The target was a DUF2187 domain-containing protein from Lactobacillaceae.

Target sequence: MAELHVGDVVTAKKFGPFEHDFGGELEKVYENSALVLIDDYNDGDSMTVSEMNRRAVVKNDDITVIKAAPVPEPDPEEETDEDDDKK

Starting minibinder sequence: NEEEELNRPPKSFDEIALFAYRKARRIMRKLGLPMIPSRLFAIVLFLTLSLAKGMSPREASKIAASSSEEELERKAEEIAN

In silico complex, binder last:
Amino acid sequence: MAELHVGDVVTAKKFGPFEHDFGGELEKVYENSALVLIDDYNDGDSMTVSEMNRRAVVKNDDITVIKAAPVPEPDPEEETDEDDDKK
Amino acid sequence: NEEEELNRPPKSFDEIALFAYRKARRIMRKLGLPMIPSRLFAIVLFLTLSLAKGMSPREASKIAASSSEEELERKAEEIAN
């Protein structure tokens, strides 16, 4: 049911060698799992995170999306009305 | 026991993840390689995805121990697609 996209900011439930929940951004999405690039973890997992190149393969059921990746629009998203460059 | 782990397929994703992590470290130690995270994770990634698709732990381990980091990344992508 949950729909995962590359770039989603997520948390992952602890599993396998990870003793604590952790967070990060999805780098790849597979059929029933996703690769999380870890950027938030408990110090107790620091060695595991380092050994695993700051990455984990997490099953979909254990992933929670905190902030969805930007959705590409059919039109260019960089609308240049010059309203947003005022300082 | 290592031999028992090779003969008993994992029954859950948690078991797959623990096996993959432990086996990857064992492979790196047996080969005398420095603990390079990119190589370790390539092994973990391959083992995780291959076991999830039903490959036996013995077969997956043999492939992982005989493959380069680049080959493991390619094989993992092929399994995932």
């Amino acid at each position: 049911m949950a729909e995962l996209h590359v770039g989603d900011v997520v948390t992952a439930k602890k599993f396998g060698p990870f003793e604590h929940d952790f967070g990060g951004e999805l780098e790849k999405v597979y059929e029933n799992s996703a690769l999380v690039l870890i950027d938030d973890y408990n110090d107790g997992d620091s060695m595991t995170v380092s050994e695993m190149n700051r990455r984990a393969v997490v099953k979909n059921d254990d992933i929670t999306v905190i902030k969805a990746a930007p959705v590409p629009e059919p039109d260019p998203e960089e609308e240049t009305d010059e309203d947003d460059d005022k300082k | 026991n290592e031999e028992e782990e090779l003969n008993r397929p994992p029954k859950s994703f948690d078991e797959i993840a623990l096996f993959a992590y432990r086996k990857a470290r064992r492979i790196m130690r047996k080969l005398g390689l420095p603990m390079i995270p990119s190589r370790l994770f390539a092994i973990v990634l391959f083992l995780t995805l291959s076991l999830a698709k039903g490959m036996s732990p013995r077969e997956a381990s043999k492939i992982a121990a005989s493959s380069s980091e680049e080959e493991l990344e390619r094989k993992a992508e092929e399994i995932a697609n």

Every structure and binding outcome below was computed rather than measured.

The first candidate, R25H+S38Y, gave a large predicted loss against the starting design, which remained the template, the best design so far. In binder helix 2, R25 had formed a salt bridge with target E51, while S38 in helix 3 only grazed target N53. The candidate could not be placed reliably on the target, so neither the removal of arginine's charge nor the added bulk of tyrosine could be singled out.

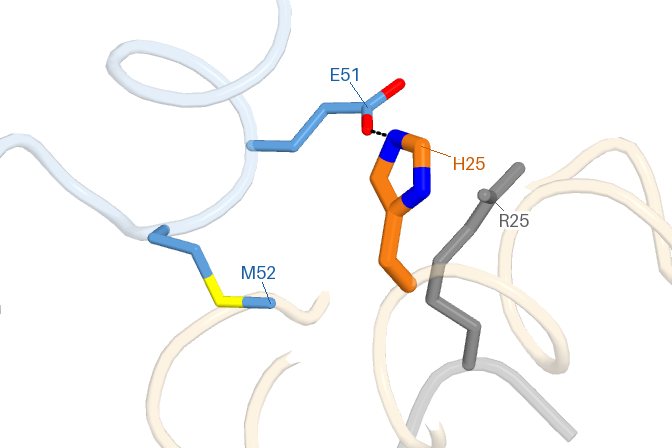
R25H beside target E51 and M52, with the old side chain in gray, the new one in orange and target residues in blue. The close-ups each come from a single predicted structure, whose polar contacts are dashed; some don't hold up in repeat predictions, and the text doesn't count them.

A17M+F41M was inferior to the template by the score. In helix 2, M17 lay against target F15 as alanine had. In helix 3, the F41 ring had spanned target L35, M52, R55, A56 and V57, whereas methionine reached only M52 and R55. This reduced coverage was a plausible cause, although binder D14 also came near the like charge of target D62.

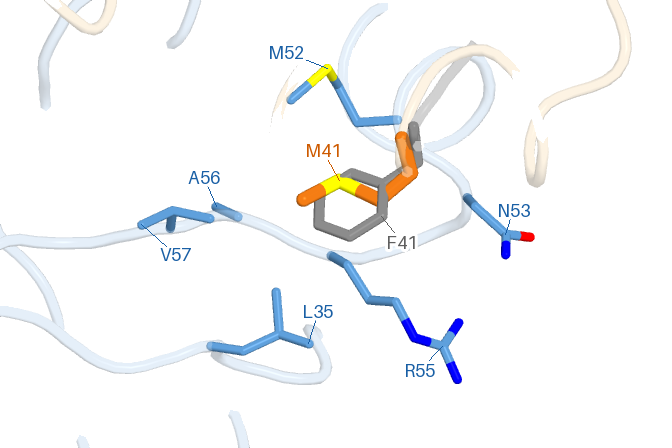
F41M among target L35, M52, R55, A56 and V57.

The pair P37L+F41Y was predicted to be severely damaging. Leucine at position 37 of helix 3 touched target E51 where proline had touched N53. Tyrosine met target M52, N53 and R55 but gave up L35, A56 and V57. Its hydroxyl may have suited that nonpolar patch poorly, but the two replacements were not separated.

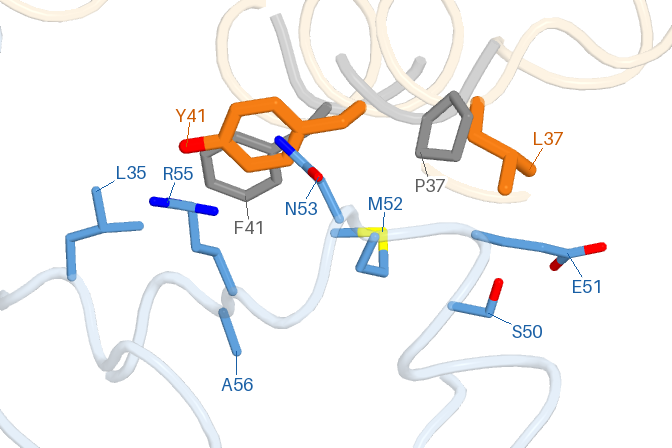
F41Y and P37L with target L35, E51, M52, N53 and R55.

L18F, in helix 2, was predicted to be tolerated, without displacing the template. Leucine had rested on G16 and P17 of a target loop. The larger ring touched only G16, and binder F41 lost contact with target V57.

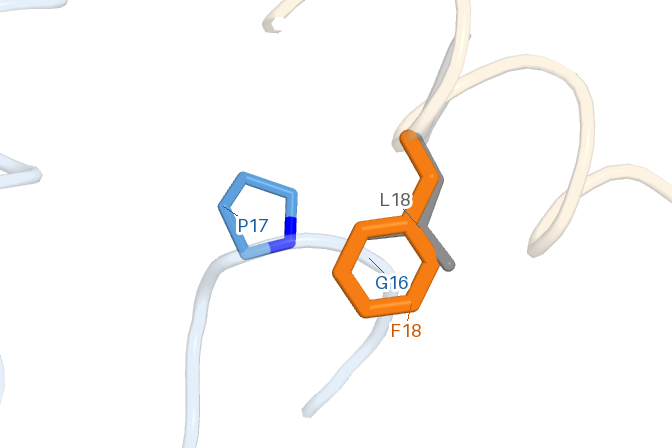
L18F next to target G16 and P17.

L18I was level with the template by the score and was not retained. Isoleucine likewise kept target G16 and released P17, suggesting that contact between this position and the proline mattered little.

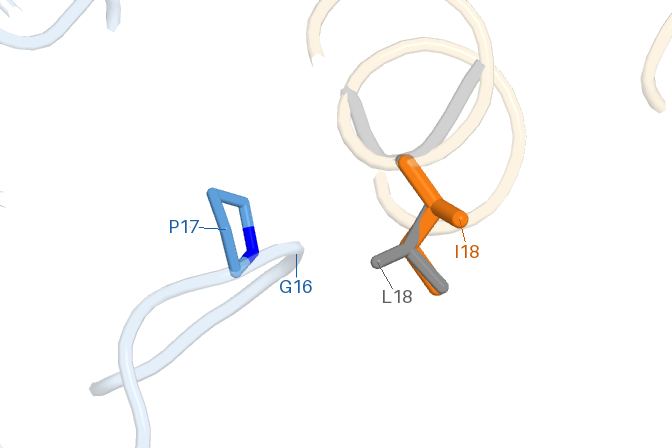
L18I next to target G16 and P17.

F13W, also in helix 2, produced a predicted gain and became the template. Tryptophan preserved phenylalanine's contacts with target F15, V57, V58 and K59, extended to S33, and formed a hydrogen bond with the V57 backbone. The indole offers both a broader face and an NH donor that phenylalanine lacks, which probably suited this target strand.

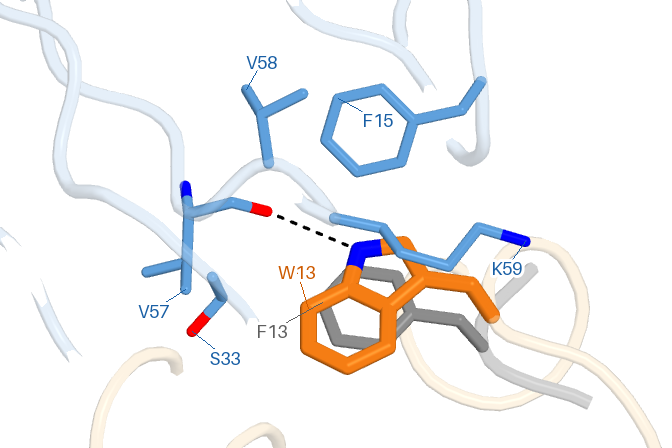
F13W among target F15, S33, V57, V58 and K59.

On the new template, Y21W was predicted to be neutral and was set aside. Like tyrosine, tryptophan at this helix 2 position lay against target P17 and M52 and hydrogen-bonded to E51. Either aromatic donor appeared able to fill the role.

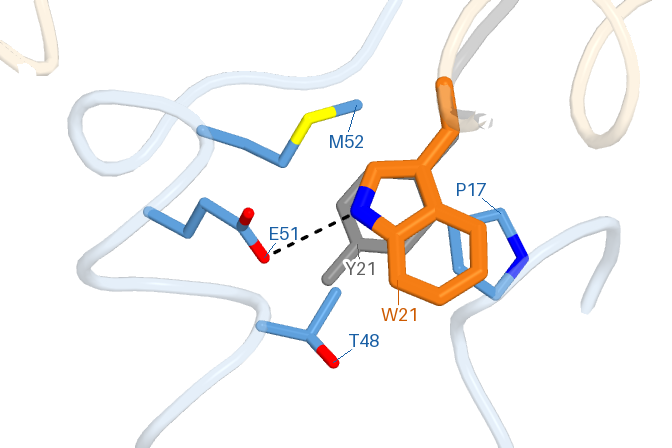
Y21W with target P17, T48, E51 and M52.

L40H, in helix 3, brought neither a predicted gain nor a loss. Histidine maintained leucine's contact with target E51 and added a hydrogen bond to its backbone. The cost of removing water from a polar ring may have offset that bond, and the template kept leucine.

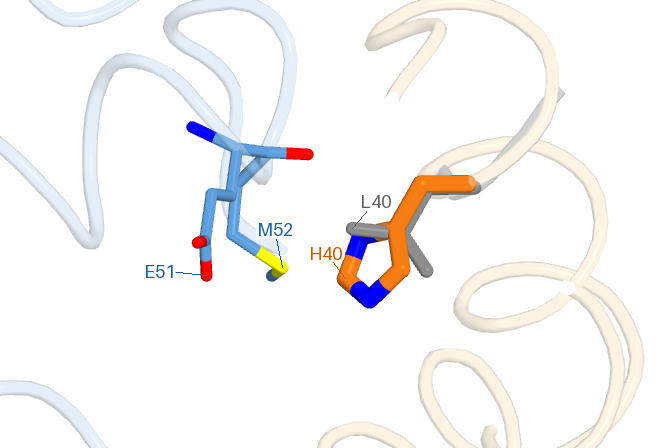
L40H beside target E51 and M52.

P37Y+E77Y resulted in a predicted loss. Y37 spread beyond proline's partner, target N53, to S50 and E51. In helix 5, however, E77 had made a salt bridge with target K28, and Y77 found no lasting partner. Losing that charge pair may have outweighed the added packing, or position 37 may have disfavored a larger residue.

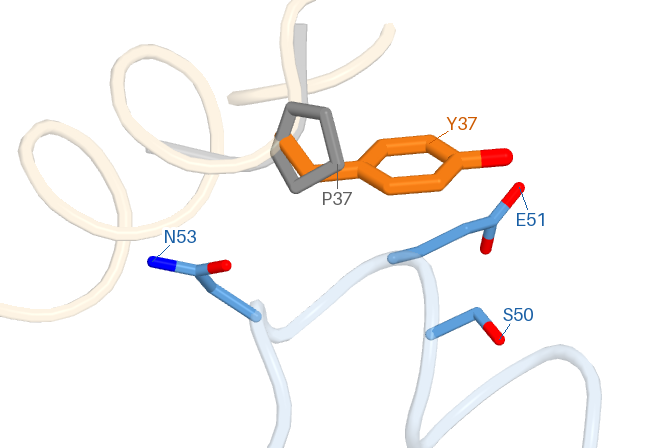
P37Y against target S50, E51 and N53.

The candidate P9K+W13F was inferior by the score. Binder loop position 9 made no persistent target contact with either side chain. Restoring phenylalanine removed the contact with target S33 and the hydrogen bond to the V57 backbone, while helix 3 lost packing against target Y30 and V57. This agreed with the earlier benefit of W13, though an indirect effect of P9K could not be excluded.

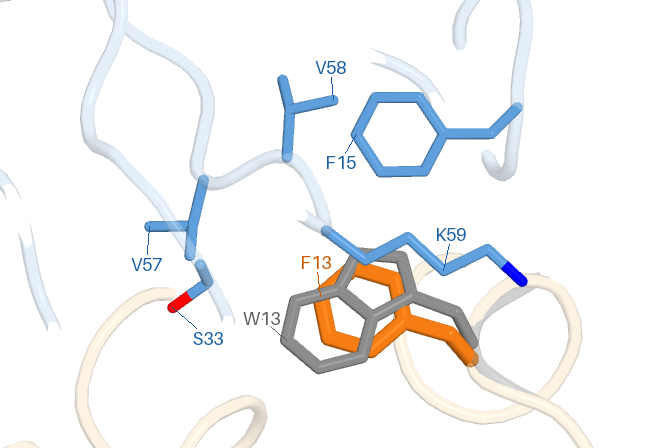
W13F among target F15, S33, V57, V58 and K59.

L40E was predicted to be damaging. Leucine had lain against target E51, whereas glutamate touched M52 instead. Since histidine had been tolerated here, repulsion from the acidic E51 was a likelier explanation than polarity alone.

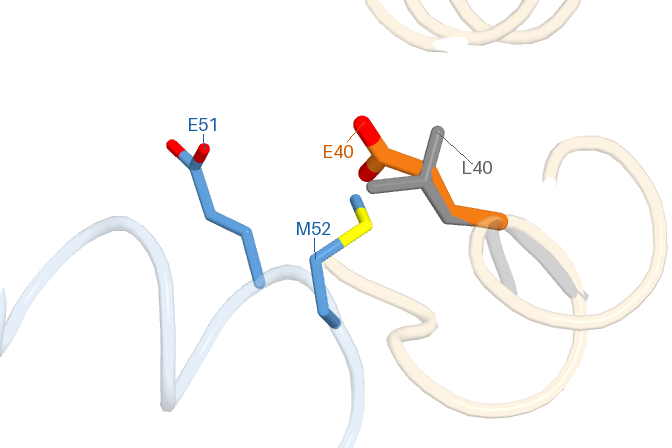
L40E beside target E51 and M52.

The single replacement A17Q caused a large predicted loss. Glutamine kept alanine's contact with target F15 and hydrogen-bonded to the backbone of target V57, while binder W13 lost its own bond to that backbone. The longer side chain apparently competed with tryptophan, so that a new hydrogen bond came at the expense of a more useful arrangement.

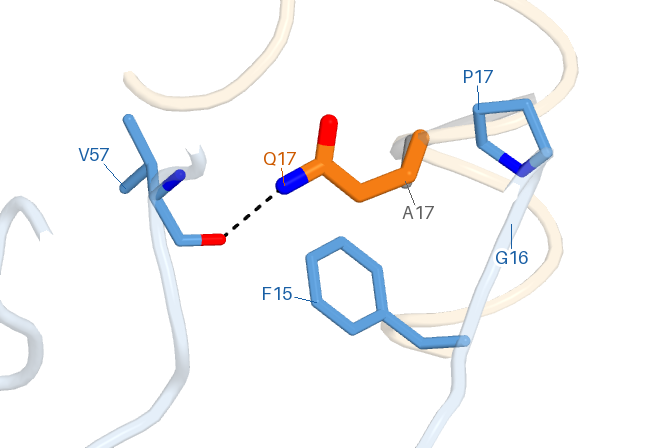
A17Q with target F15, G16, P17 and V57.

L45E+A80G was superior by the score, and both replacements joined W13 in the template. L45 in helix 3 and A80 in helix 5 had each leaned on target Y30. Now E45 hydrogen-bonded to Y30 and touched target V57, while the backbone of G80 hydrogen-bonded to that of target E31. A carboxylate can accept a bond from a tyrosine hydroxyl, and glycine may have let the main chains approach, but their separate contributions remained unknown.

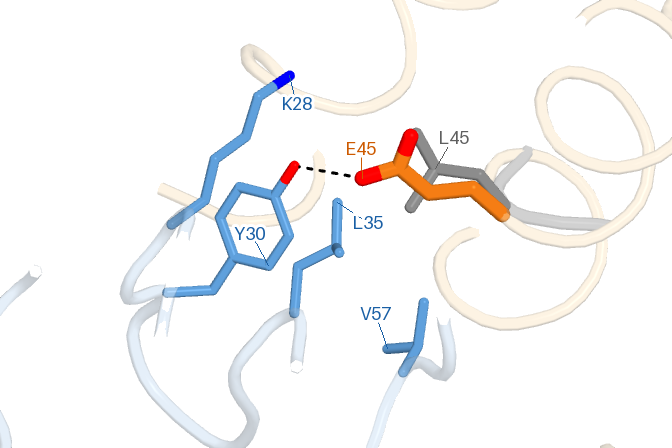
L45E among target K28, Y30, L35 and V57.

Against this template, F41I registered a predicted loss. Isoleucine touched target M52, N53 and R55 but no longer reached L35, A56 or V57, and a new salt bridge between binder E45 and target K28 did not compensate. Methionine and tyrosine had vacated the same patch, so this isolated replacement supported the inference that the phenyl ring fitted it particularly well.

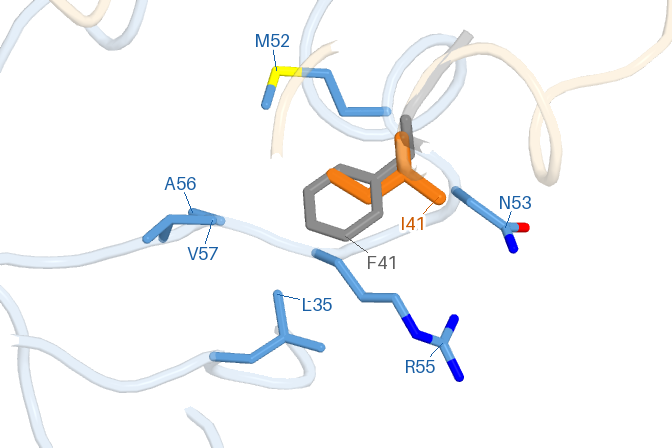
F41I among target L35, M52, N53, R55, A56 and V57.

R25K was predicted to be tolerated, and the template stayed as it was. Lysine preserved the salt bridge with target E51, suggesting that positive charge mattered more here than arginine's particular shape.

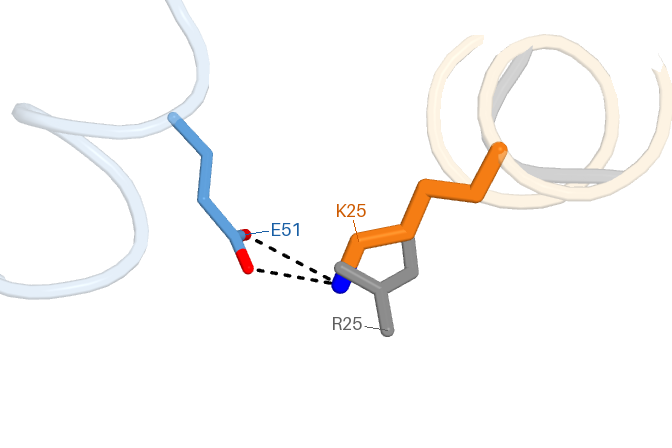
R25K opposite target E51.

A17W+Y21I was far inferior by the score. W17 reached beyond target F15 to P17, M52, A56 and V57 and bonded to the V57 backbone, while binder F41 lost its contact with V57. I21 still touched target P17 and M52 but could not reproduce tyrosine's hydrogen bond to E51. Crowding by the indole, the missing bond, or both could have been responsible.

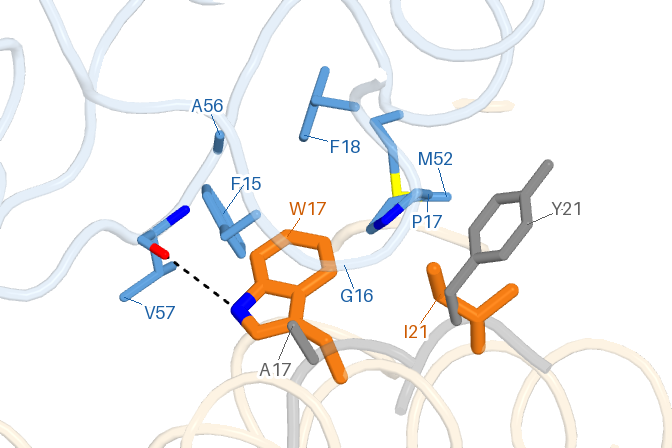
A17W and Y21I with target F15, P17, M52, A56 and V57.

For G80Y, the predicted loss was large. Tyrosine settled against target Y30 and E31, but the main-chain hydrogen bond with E31 disappeared. Alanine had also lacked this bond, which suggested that a side chain here hindered close approach and that a bulky one was especially costly.

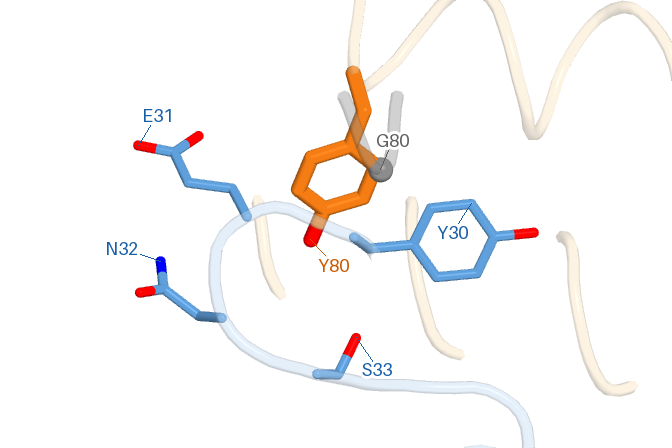
G80Y beside target Y30, E31, N32 and S33.

The best design overall carried F13W+L45E+A80G. It was far superior to the starting design by the score, and its interface was predicted with confidence.

Final sequence: NEEEELNRPPKSWDEIALFAYRKARRIMRKLGLPMIPSRLFAIVEFLTLSLAKGMSPREASKIAASSSEEELERKAEEIGN

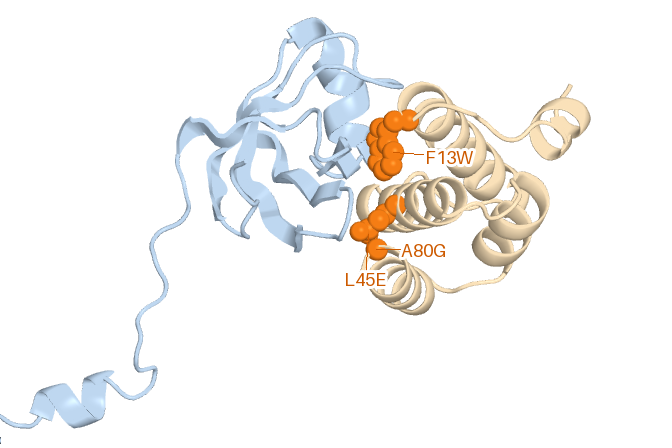
The whole final complex, with the target in pale blue, the binder in pale orange and the side chains that differ from the start as orange spheres.

Taken together, the predictions favored a binder with two aromatic anchors around target V57. Tryptophan at position 13 combined broad packing with a backbone hydrogen bond, and phenylalanine at position 41 covered the surface formed by target L35, M52, R55, A56 and V57. Nearby, position 17 was best left as a small alanine against target F15. Around these anchors, the favored binder offered target E51 an aromatic donor at position 21 (tyrosine or tryptophan) and a positive charge at position 25 (arginine or lysine). It met target Y30 and E31 with the combination of E45 and G80, and it kept E77 opposite target K28, although that salt bridge was never tested alone.

Binder position 18 accepted leucine, isoleucine or phenylalanine, and position 40 accepted leucine or histidine. The predictions disfavored an acid at position 40, a bulky ring at position 80, and every candidate that enlarged A17 or replaced F41. Replacements of P37 also fared poorly, though they were only tried alongside others. Additional contacts did not in themselves improve predicted binding, particularly when they came at the cost of an existing hydrogen bond to the target's backbone.